The target is a blue (type 1) copper domain-containing protein from Nitrosopumilus sp. b3, or possibly one domain of it: MFVVSLLTIMQDVSAETFDIVIPVGSVDPKSPFHFIPSELTVSVGDKIRWINFDDVSHTATSGSFQGGPNGIFNSGLLENSEVFSYQTKSSDIGTLTYYCTLHPWMNGILCVGS

The starting design is a 77-residue minibinder: EEYDEEFVERLKKRIIKRAKKEAAKDGEPDFEIDEDLVDLFLKHFLMELLEKGLKEGDVEKELDEMEDAIVFWLRQQ

Modelled complex:
């Protein structure tokens, strides 16, 4: 019992917050930058924060354009300067794709480790 | 709940016509756009705008602002 409790406490203390920026000009499909970083590795329990600096509204929606939203997270429309946060769970372990529902060229990847 | 089907069809035809026009200007008159991708884009686009409560005239204005970008992207697929 105490060993399990110690491991749980250590995981909670180690949780971090990571930023993903949606830069100015992300709406342009010719831009090389849409989500920065476009691939992010985190641990279970970490928080991810999307910040929209672009002048156009965007979403961060788990799933893919081809497959549609998968229900893990969805920011809804983020206007300029708005922020969305998501805390990863153990069910997220593996690779999660996400995209902007309005702009199919905007894709990102989350790699969630235990 | 959803936009009228005839309105959605008009938006689809508008996008396809624009893509064919741009392809012809680039010397590709035989280019065929993937209409399933146009349908998929419109499903996403209209879902978001319906949630904002936008009416058909406002939807057309939103498309005006991004039509160049989506047509460019669709032609690359």
């Amino acid at each position: 019992m105490f060993v399990v409790s110690l491991l749980t406490i250590m995981q909670d203390v180690s949780a971090e917050t990571f930023d993903i920026v949606i830069p100015v000009g992300s709406v342009d499909p010719k831009s090389p930058f849409h989500f920065i970083p476009s691939e992010l590795t985190v641990s279970v329990g970490d928080k991810i924060r999307w910040i929209n600096f672009d002048d156009v509204s965007h979403t961060a929606t788990s799933g893919s354009f081809q497959g549609g939203p998968n229900g893990i997270f969805n920011s809804g429309l983020l206007e300029n300067s708005e922020v969305f946060s998501y805390q990863t769970k153990s069910s997220d372990i593996g690779t999660l794709t996400y995209y902007c529902t309005l702009h199919p060229w905007m894709n990102g990847i989350l790699c969630v480790g235990s | 709940e959803e936009y009228d089907e005839e309105f959605v069809e008009r938006l689809k035809k508008r996008i396809i016509k624009r893509a064919k026009k741009e392809a012809a200007k680039d010397g590709e008159p035989d280019f065929e756009i993937d209409e399933d991708l146009v349908d998929l884009f419109l499903k996403h686009f209209l879902m978001e705008l319906l949630e904002k409560g936008l009416k058909e005239g406002d939807v057309e204005k939103e498309l005006d602002e991004m039509e160049d970008a989506i047509v460019f992207w669709l032609r690359q697929q």

The site is built almost entirely from target loops. The binder's second helix lies across F65, Q66, L77, T101, L102 and the strand residue Y99, while its third helix faces P29, K30, H103, P104 and W105. All structures and outcomes here come from computational predictions of the interface, not from measurements. Each variant changes binder residues in the reference, the best design so far, and is compared with it.

The first variant, L40->Q + E48->W + A69->G, is far less likely to bind, by the model. No reliable complex emerges, so there are no new contacts to inspect. In the reference, L40 rests against the target's F65 and Q66, E48 hydrogen-bonds to T101, and A69 sits against P29 and W105. Glutamine is more polar, tryptophan cannot accept that hydrogen bond, and glycine tends to loosen helices; any could contribute.

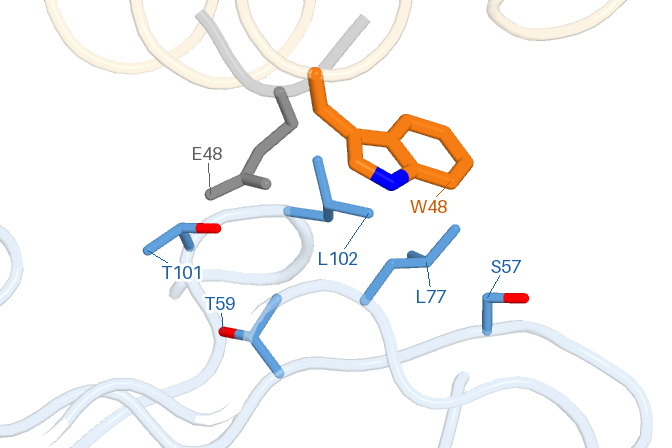
E48->W, with the old side chain in gray, the new one in orange, and target residues including T59, T101 and L102 in blue. Here and below, any dashes link polar atoms that lie close in one sampled model; the text goes by what most predictions agree on, which may be fewer bonds.

With L40->T + F45->L + I70->L, the predicted chance of binding stays about the same. T40 keeps the target's F65 but loses Q66, and L45 meets L102 as the phenylalanine did. Position 70 trades its contact with P104 for a faint one with W105. The interface seems to tolerate these modest substitutions, but the starting design remains the reference.

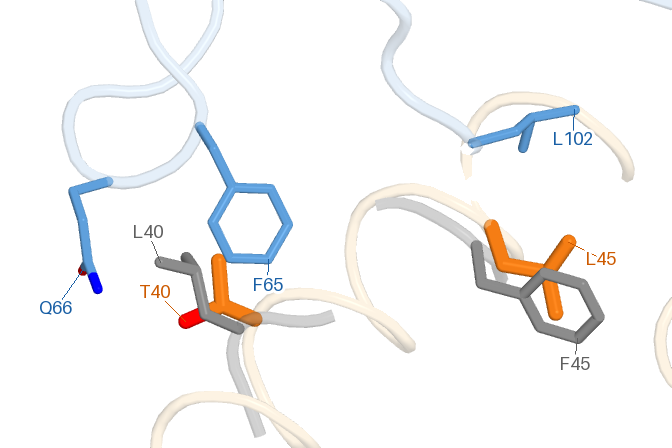
L40->T and F45->L beside the target's F65, Q66 and L102.

F45->Y + I70->R makes binding far less likely in the model, which cannot settle on a placement for the binder. The original side chains touch the target's nonpolar L102 and P104. Bringing a hydroxyl and a positive charge to those surfaces may be costly, though their effects cannot be separated.

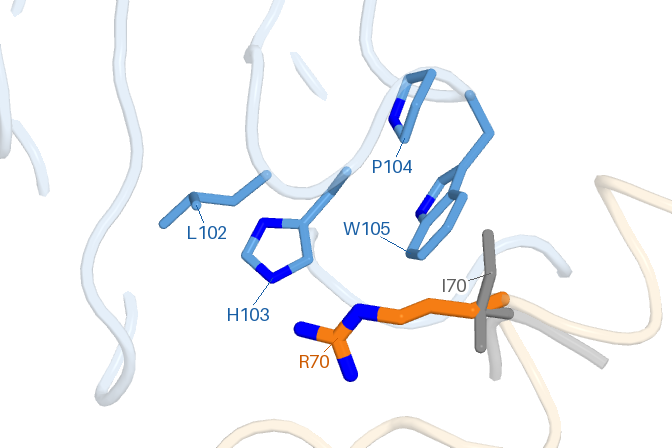
I70->R near the target's L102, H103, P104 and W105.

L50->A + F72->Y is more likely to bind, by the model, and becomes the reference. Position 50, in the second helix, has no lasting target contact before or after. Y72 lies against the target's P29 and K30, just as F72 did. Aromatic rings suit proline and the hydrocarbon stretch of lysine, but the unchanged contacts do not explain the gain or say which change earns it.

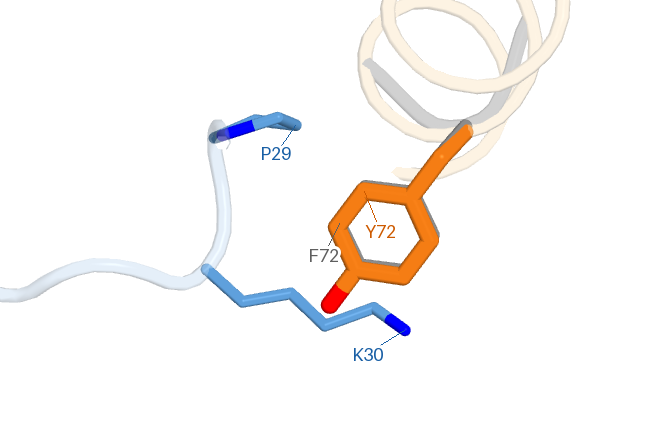
F72->Y alongside the target's P29 and K30.

For I70->L + Y72->H, the model finds binding far less likely and offers no dependable complex. L70 appeared earlier in a variant that held level, which casts suspicion on H72. Its smaller, more polar ring may cover the target's P29 and K30 poorly, although it is not tested alone.

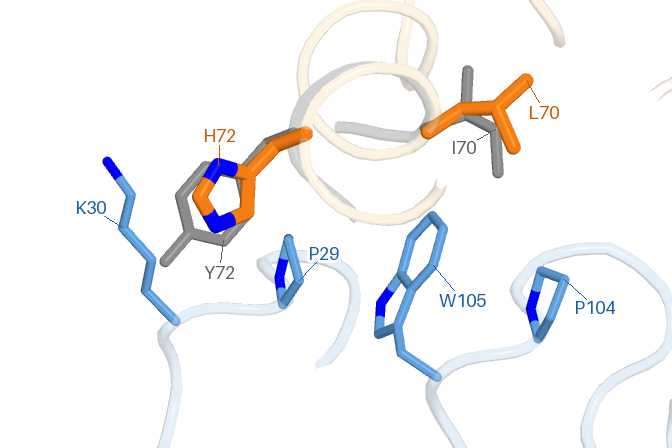
Y72->H and I70->L with the target's P29, K30, P104 and W105.

A69->W + I70->W + W73->Y leaves the design far less likely to bind, by the model. W69 adds the target's V27 and D28 to the alanine's contacts, and W70 gives up P104 for a hydrogen bond to the backbone of L102. Y73 keeps P104 and W105 but loses F65, which the binder's L37 and F41 now touch. Two large new rings may crowd the third helix; added contacts do not guarantee a better fit.

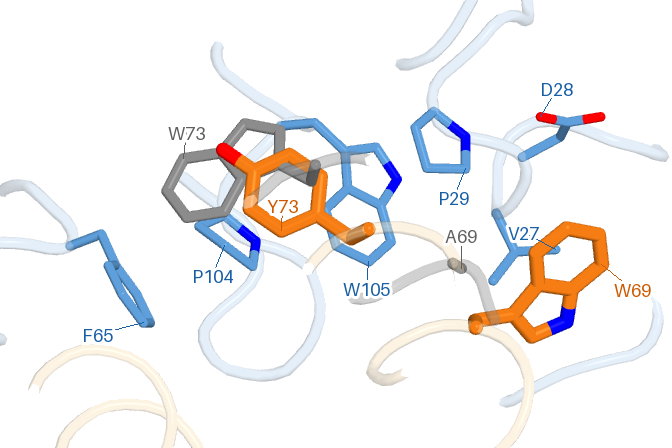
A69->W and W73->Y among target residues including V27, P29, F65, P104 and W105.

After F45->R + A69->V, predicted binding is again far less likely, and the binder's position is uncertain. F45 only grazes the target's L102 in this reference, but arginine would put a charge beside that greasy side chain. Valine branches close to the backbone, which is less comfortable in a helix and may be awkward against P29 and W105. Either could be responsible.

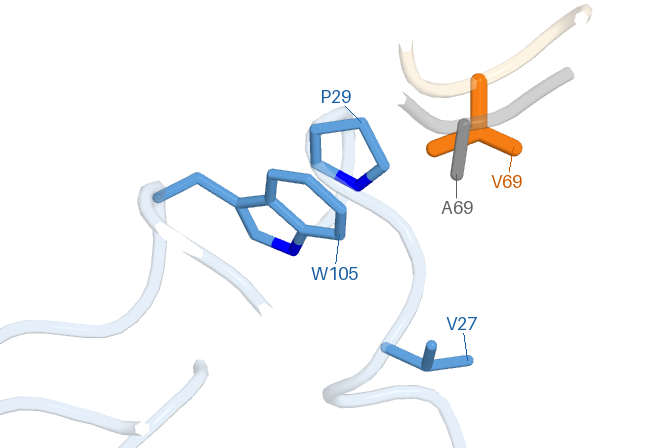
A69->V facing the target's V27, P29 and W105.

H44->N on its own makes binding more likely, by the model, and is carried forward. In the reference, this second-helix histidine touches the target's F65, Y99 and T101. Asparagine lets go of T101, keeps the other two, and hydrogen-bonds to both Y99 and the backbone of F65. Its compact amide, which can donate and accept, probably suits these partners better. Nearby, the binder's F41, F45 and M47 gain contacts with F65, L102 and P69 respectively, while E48 loses some contact with T101 and L102.

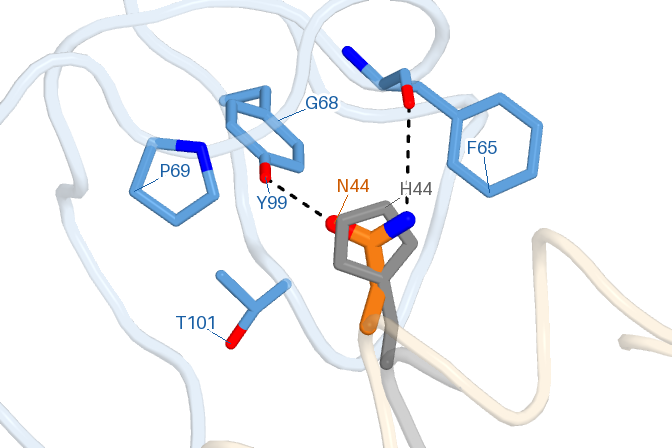
H44->N with the target's F65, G68, P69, Y99 and T101.

The model rates R75->I as less likely to bind. Neither residue makes consistent contact with the target from this spot near the end of the third helix, so the contacts offer no explanation. The cost may lie within the binder, where a charged, helix-friendly residue becomes a greasy, branched one.

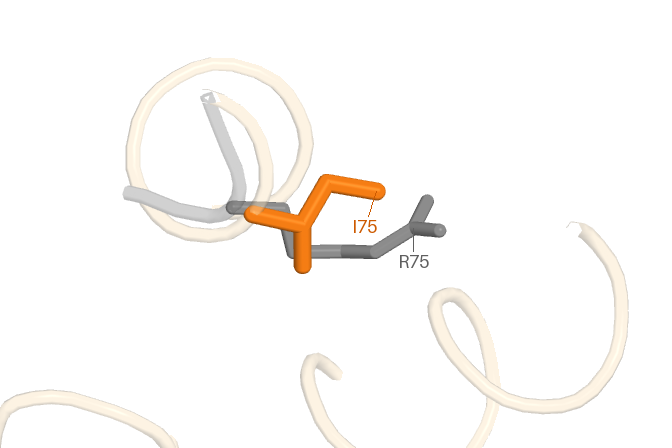
R75->I, with no target residue close enough to be drawn.

E9->Q leaves the modelled likelihood of binding essentially unchanged. The position is in the first helix and has no regular target contact either way, so its charge seems to matter little. The reference keeps E9.

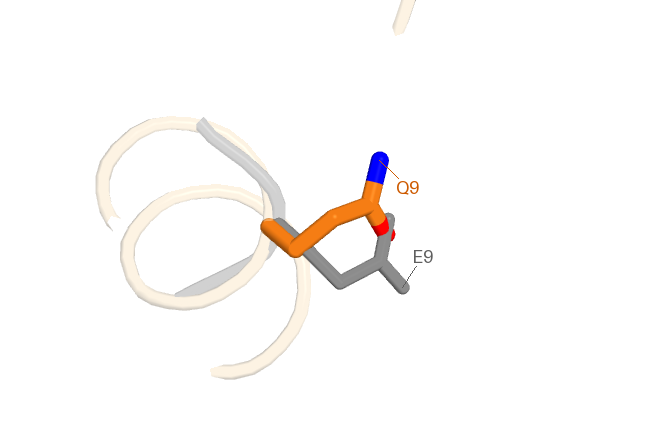
E9->Q, with no target residue near enough to appear.

With E48->R, the design is less likely to bind, by the model. The glutamate, in the second helix, touches the target's T59 and L77 and hydrogen-bonds to N74 and T101. Arginine keeps the N74 bond and stays near T59 and T101, but loses L77 and the bond to T101. The binder's F45 gains a backbone hydrogen bond with T101, which does not make up the difference. Position 48 may need a side chain that can accept a hydrogen bond from that threonine.

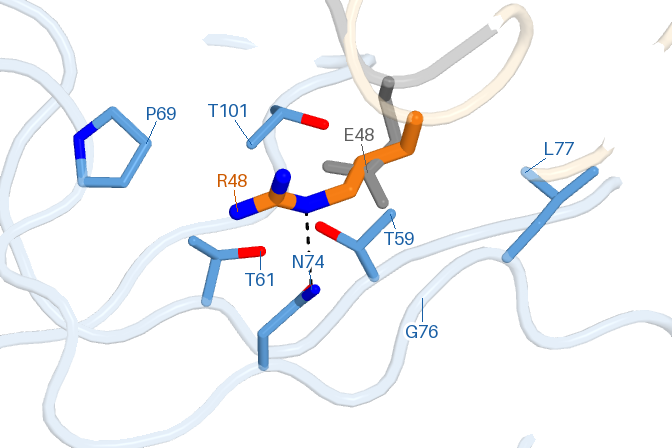
E48->R among target residues including T59, N74, L77 and T101.

L37->M + E48->T + L49->A comes out about as likely to bind as the reference in the model, and is not kept. M37 preserves the contact with the target's F65, while A49 no longer reaches L77. T48 touches L77 and L102 and retains the T101 hydrogen bond, consistent with that bond mattering. It drops the bond to N74, but the binder's E51 picks one up. Other gains and losses, including the loss of N44's bond to F65, may balance out.

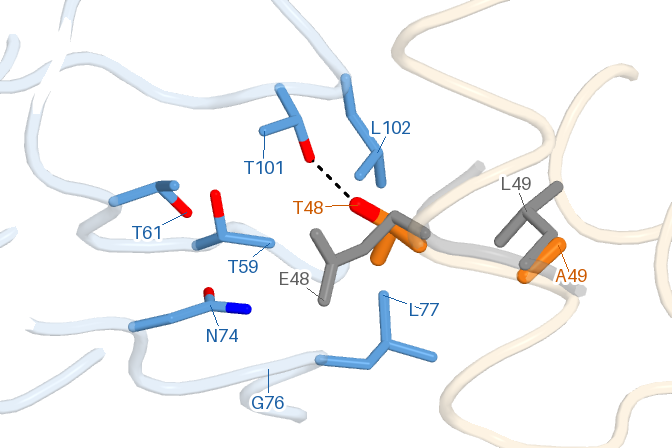
E48->T and L49->A near target residues including N74, L77, T101 and L102.

By the model, E62->M + M66->T + I70->L is more likely to bind, and it becomes the reference. All three sit in the third helix. M66 simply leans on the target's H103, whereas T66 hydrogen-bonds to it. M62 brushes S57, L77 and L102, where the glutamate had no stable contact, and L70 keeps W105 while releasing P104. The binder's E48 also regains close contact with T101 and L102. The new hydrogen bond is a plausible contributor, but no change is isolated.

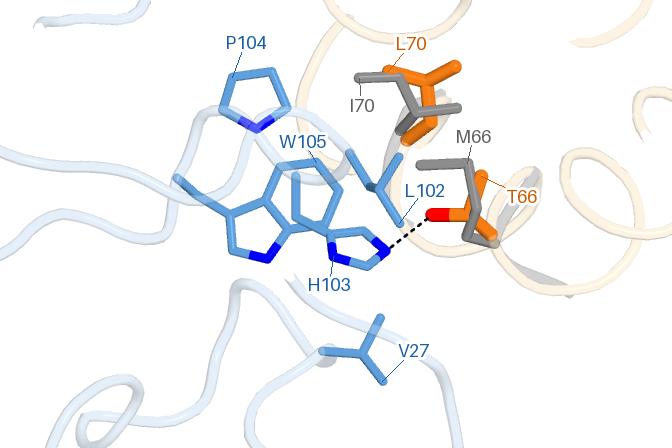
M66->T and I70->L by target residues including H103, P104 and W105.

L37->A + T66->N is far less likely to bind, according to the model. Alanine only just reaches the target's F65, which the leucine lay against. N66 still hydrogen-bonds to H103, so that bond alone is not enough. Elsewhere, the binder's E48 loses T101, hydrogen bond included, and L70 loses W105. The shorter side chain at 37 or the different shape at 66 may shift how the helices sit.

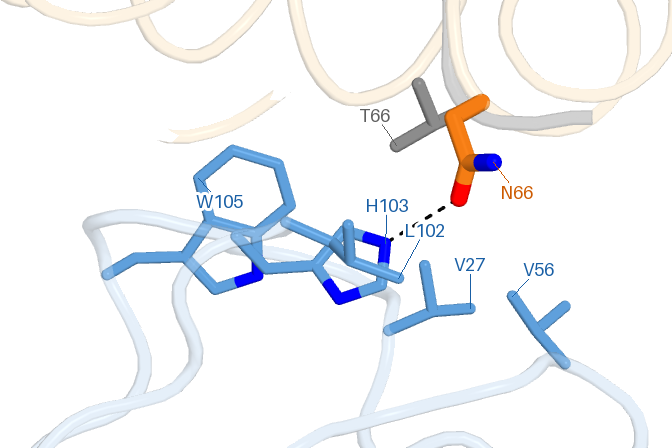
T66->N with target residues including V56, H103 and W105.

E9->Q + A69->S makes little difference to how likely the model considers binding, so the reference stands. Position 9 again stays clear of the target. S69 keeps the alanine's contacts with the target's P29 and W105 and adds V27, hydrogen-bonding to its backbone. Serine appears small enough to fit, though its extra bond brings no evident benefit.

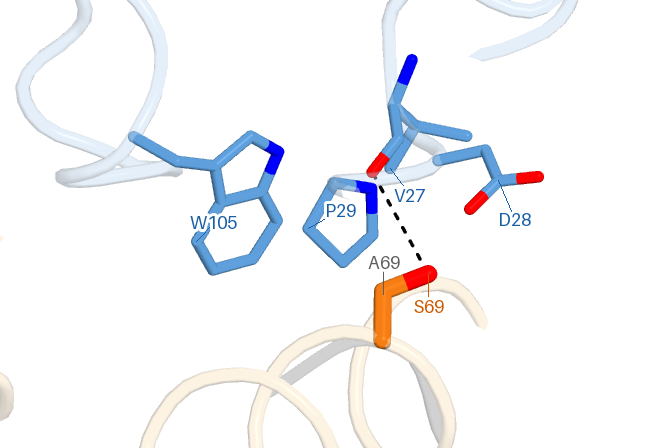
A69->S beside the target's V27, D28, P29 and W105.

D36->E + N44->H + T66->L makes the design far less likely to bind, by the model. Position 36 has no persistent target contact in either form. H44 moves to the target's G68 and P69, abandoning the hydrogen bonds to F65 and Y99, and L66 touches H103 without bonding to it. The binder's M47 and E48 also lose contacts. The result agrees with the earlier preference for asparagine at 44, but the loss at 66 may count too.

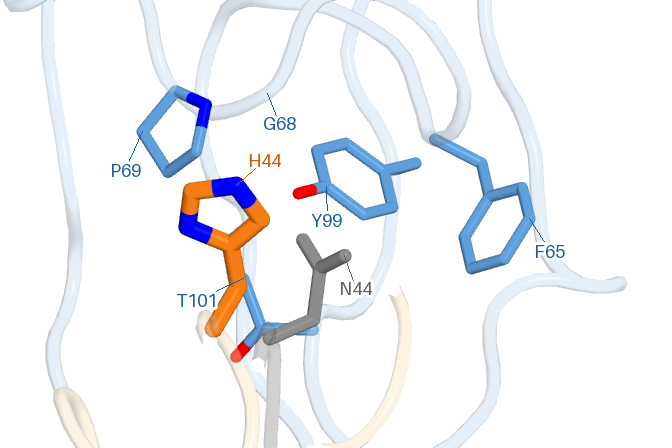
N44->H among the target's F65, G68, P69, Y99 and T101.

The best design overall carries H44->N + L50->A + E62->M + M66->T + I70->L + F72->Y. By the model it is far more likely to bind than the start, and its interface is predicted with confidence: EEYDEEFVERLKKRIIKRAKKEAAKDGEPDFEIDEDLVDLFLKNFLMELAEKGLKEGDVEKMLDETEDALVYWLRQQ

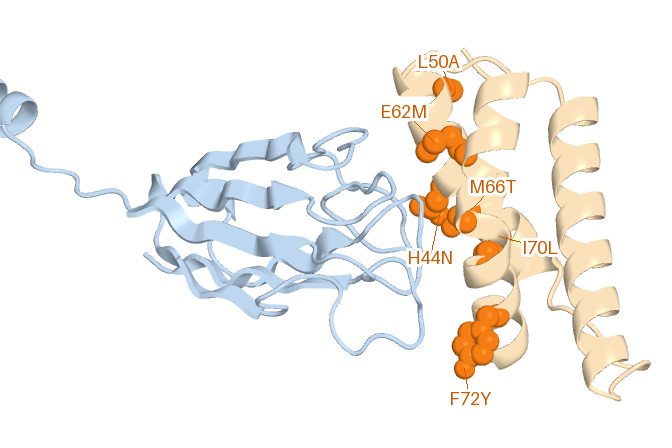
The final complex, with the target in pale blue, the binder in pale orange, and side chains that differ from the start as orange spheres.

For this target, the predictions favor nonpolar contacts surrounding a few well-placed hydrogen bonds. On the binder's second helix, L37, L40 and F41 cover the target's F65, and phenylalanine or leucine at 45 meets L102. The clearest preferences, each tested alone, are asparagine over histidine at 44, bonding to Y99 and the F65 backbone, and glutamate over arginine at 48, bonding to N74 and T101.

On the third helix, where the evidence comes mostly from combined changes, the predictions favor threonine at 66 for the target's H103, alanine or serine at 69 against P29 and W105, and leucine or isoleucine at 70. Tyrosine at 72 lies along P29 and K30, and tryptophan at 73 spans P29, F65, P104 and W105.

The predictions argue against isoleucine at 75, even without a target contact. More tentatively, they discourage tyrosine or arginine at 45, arginine or tryptophan at 70, glycine or bulky residues at 69, histidine at 72, and trimming position 37 to alanine.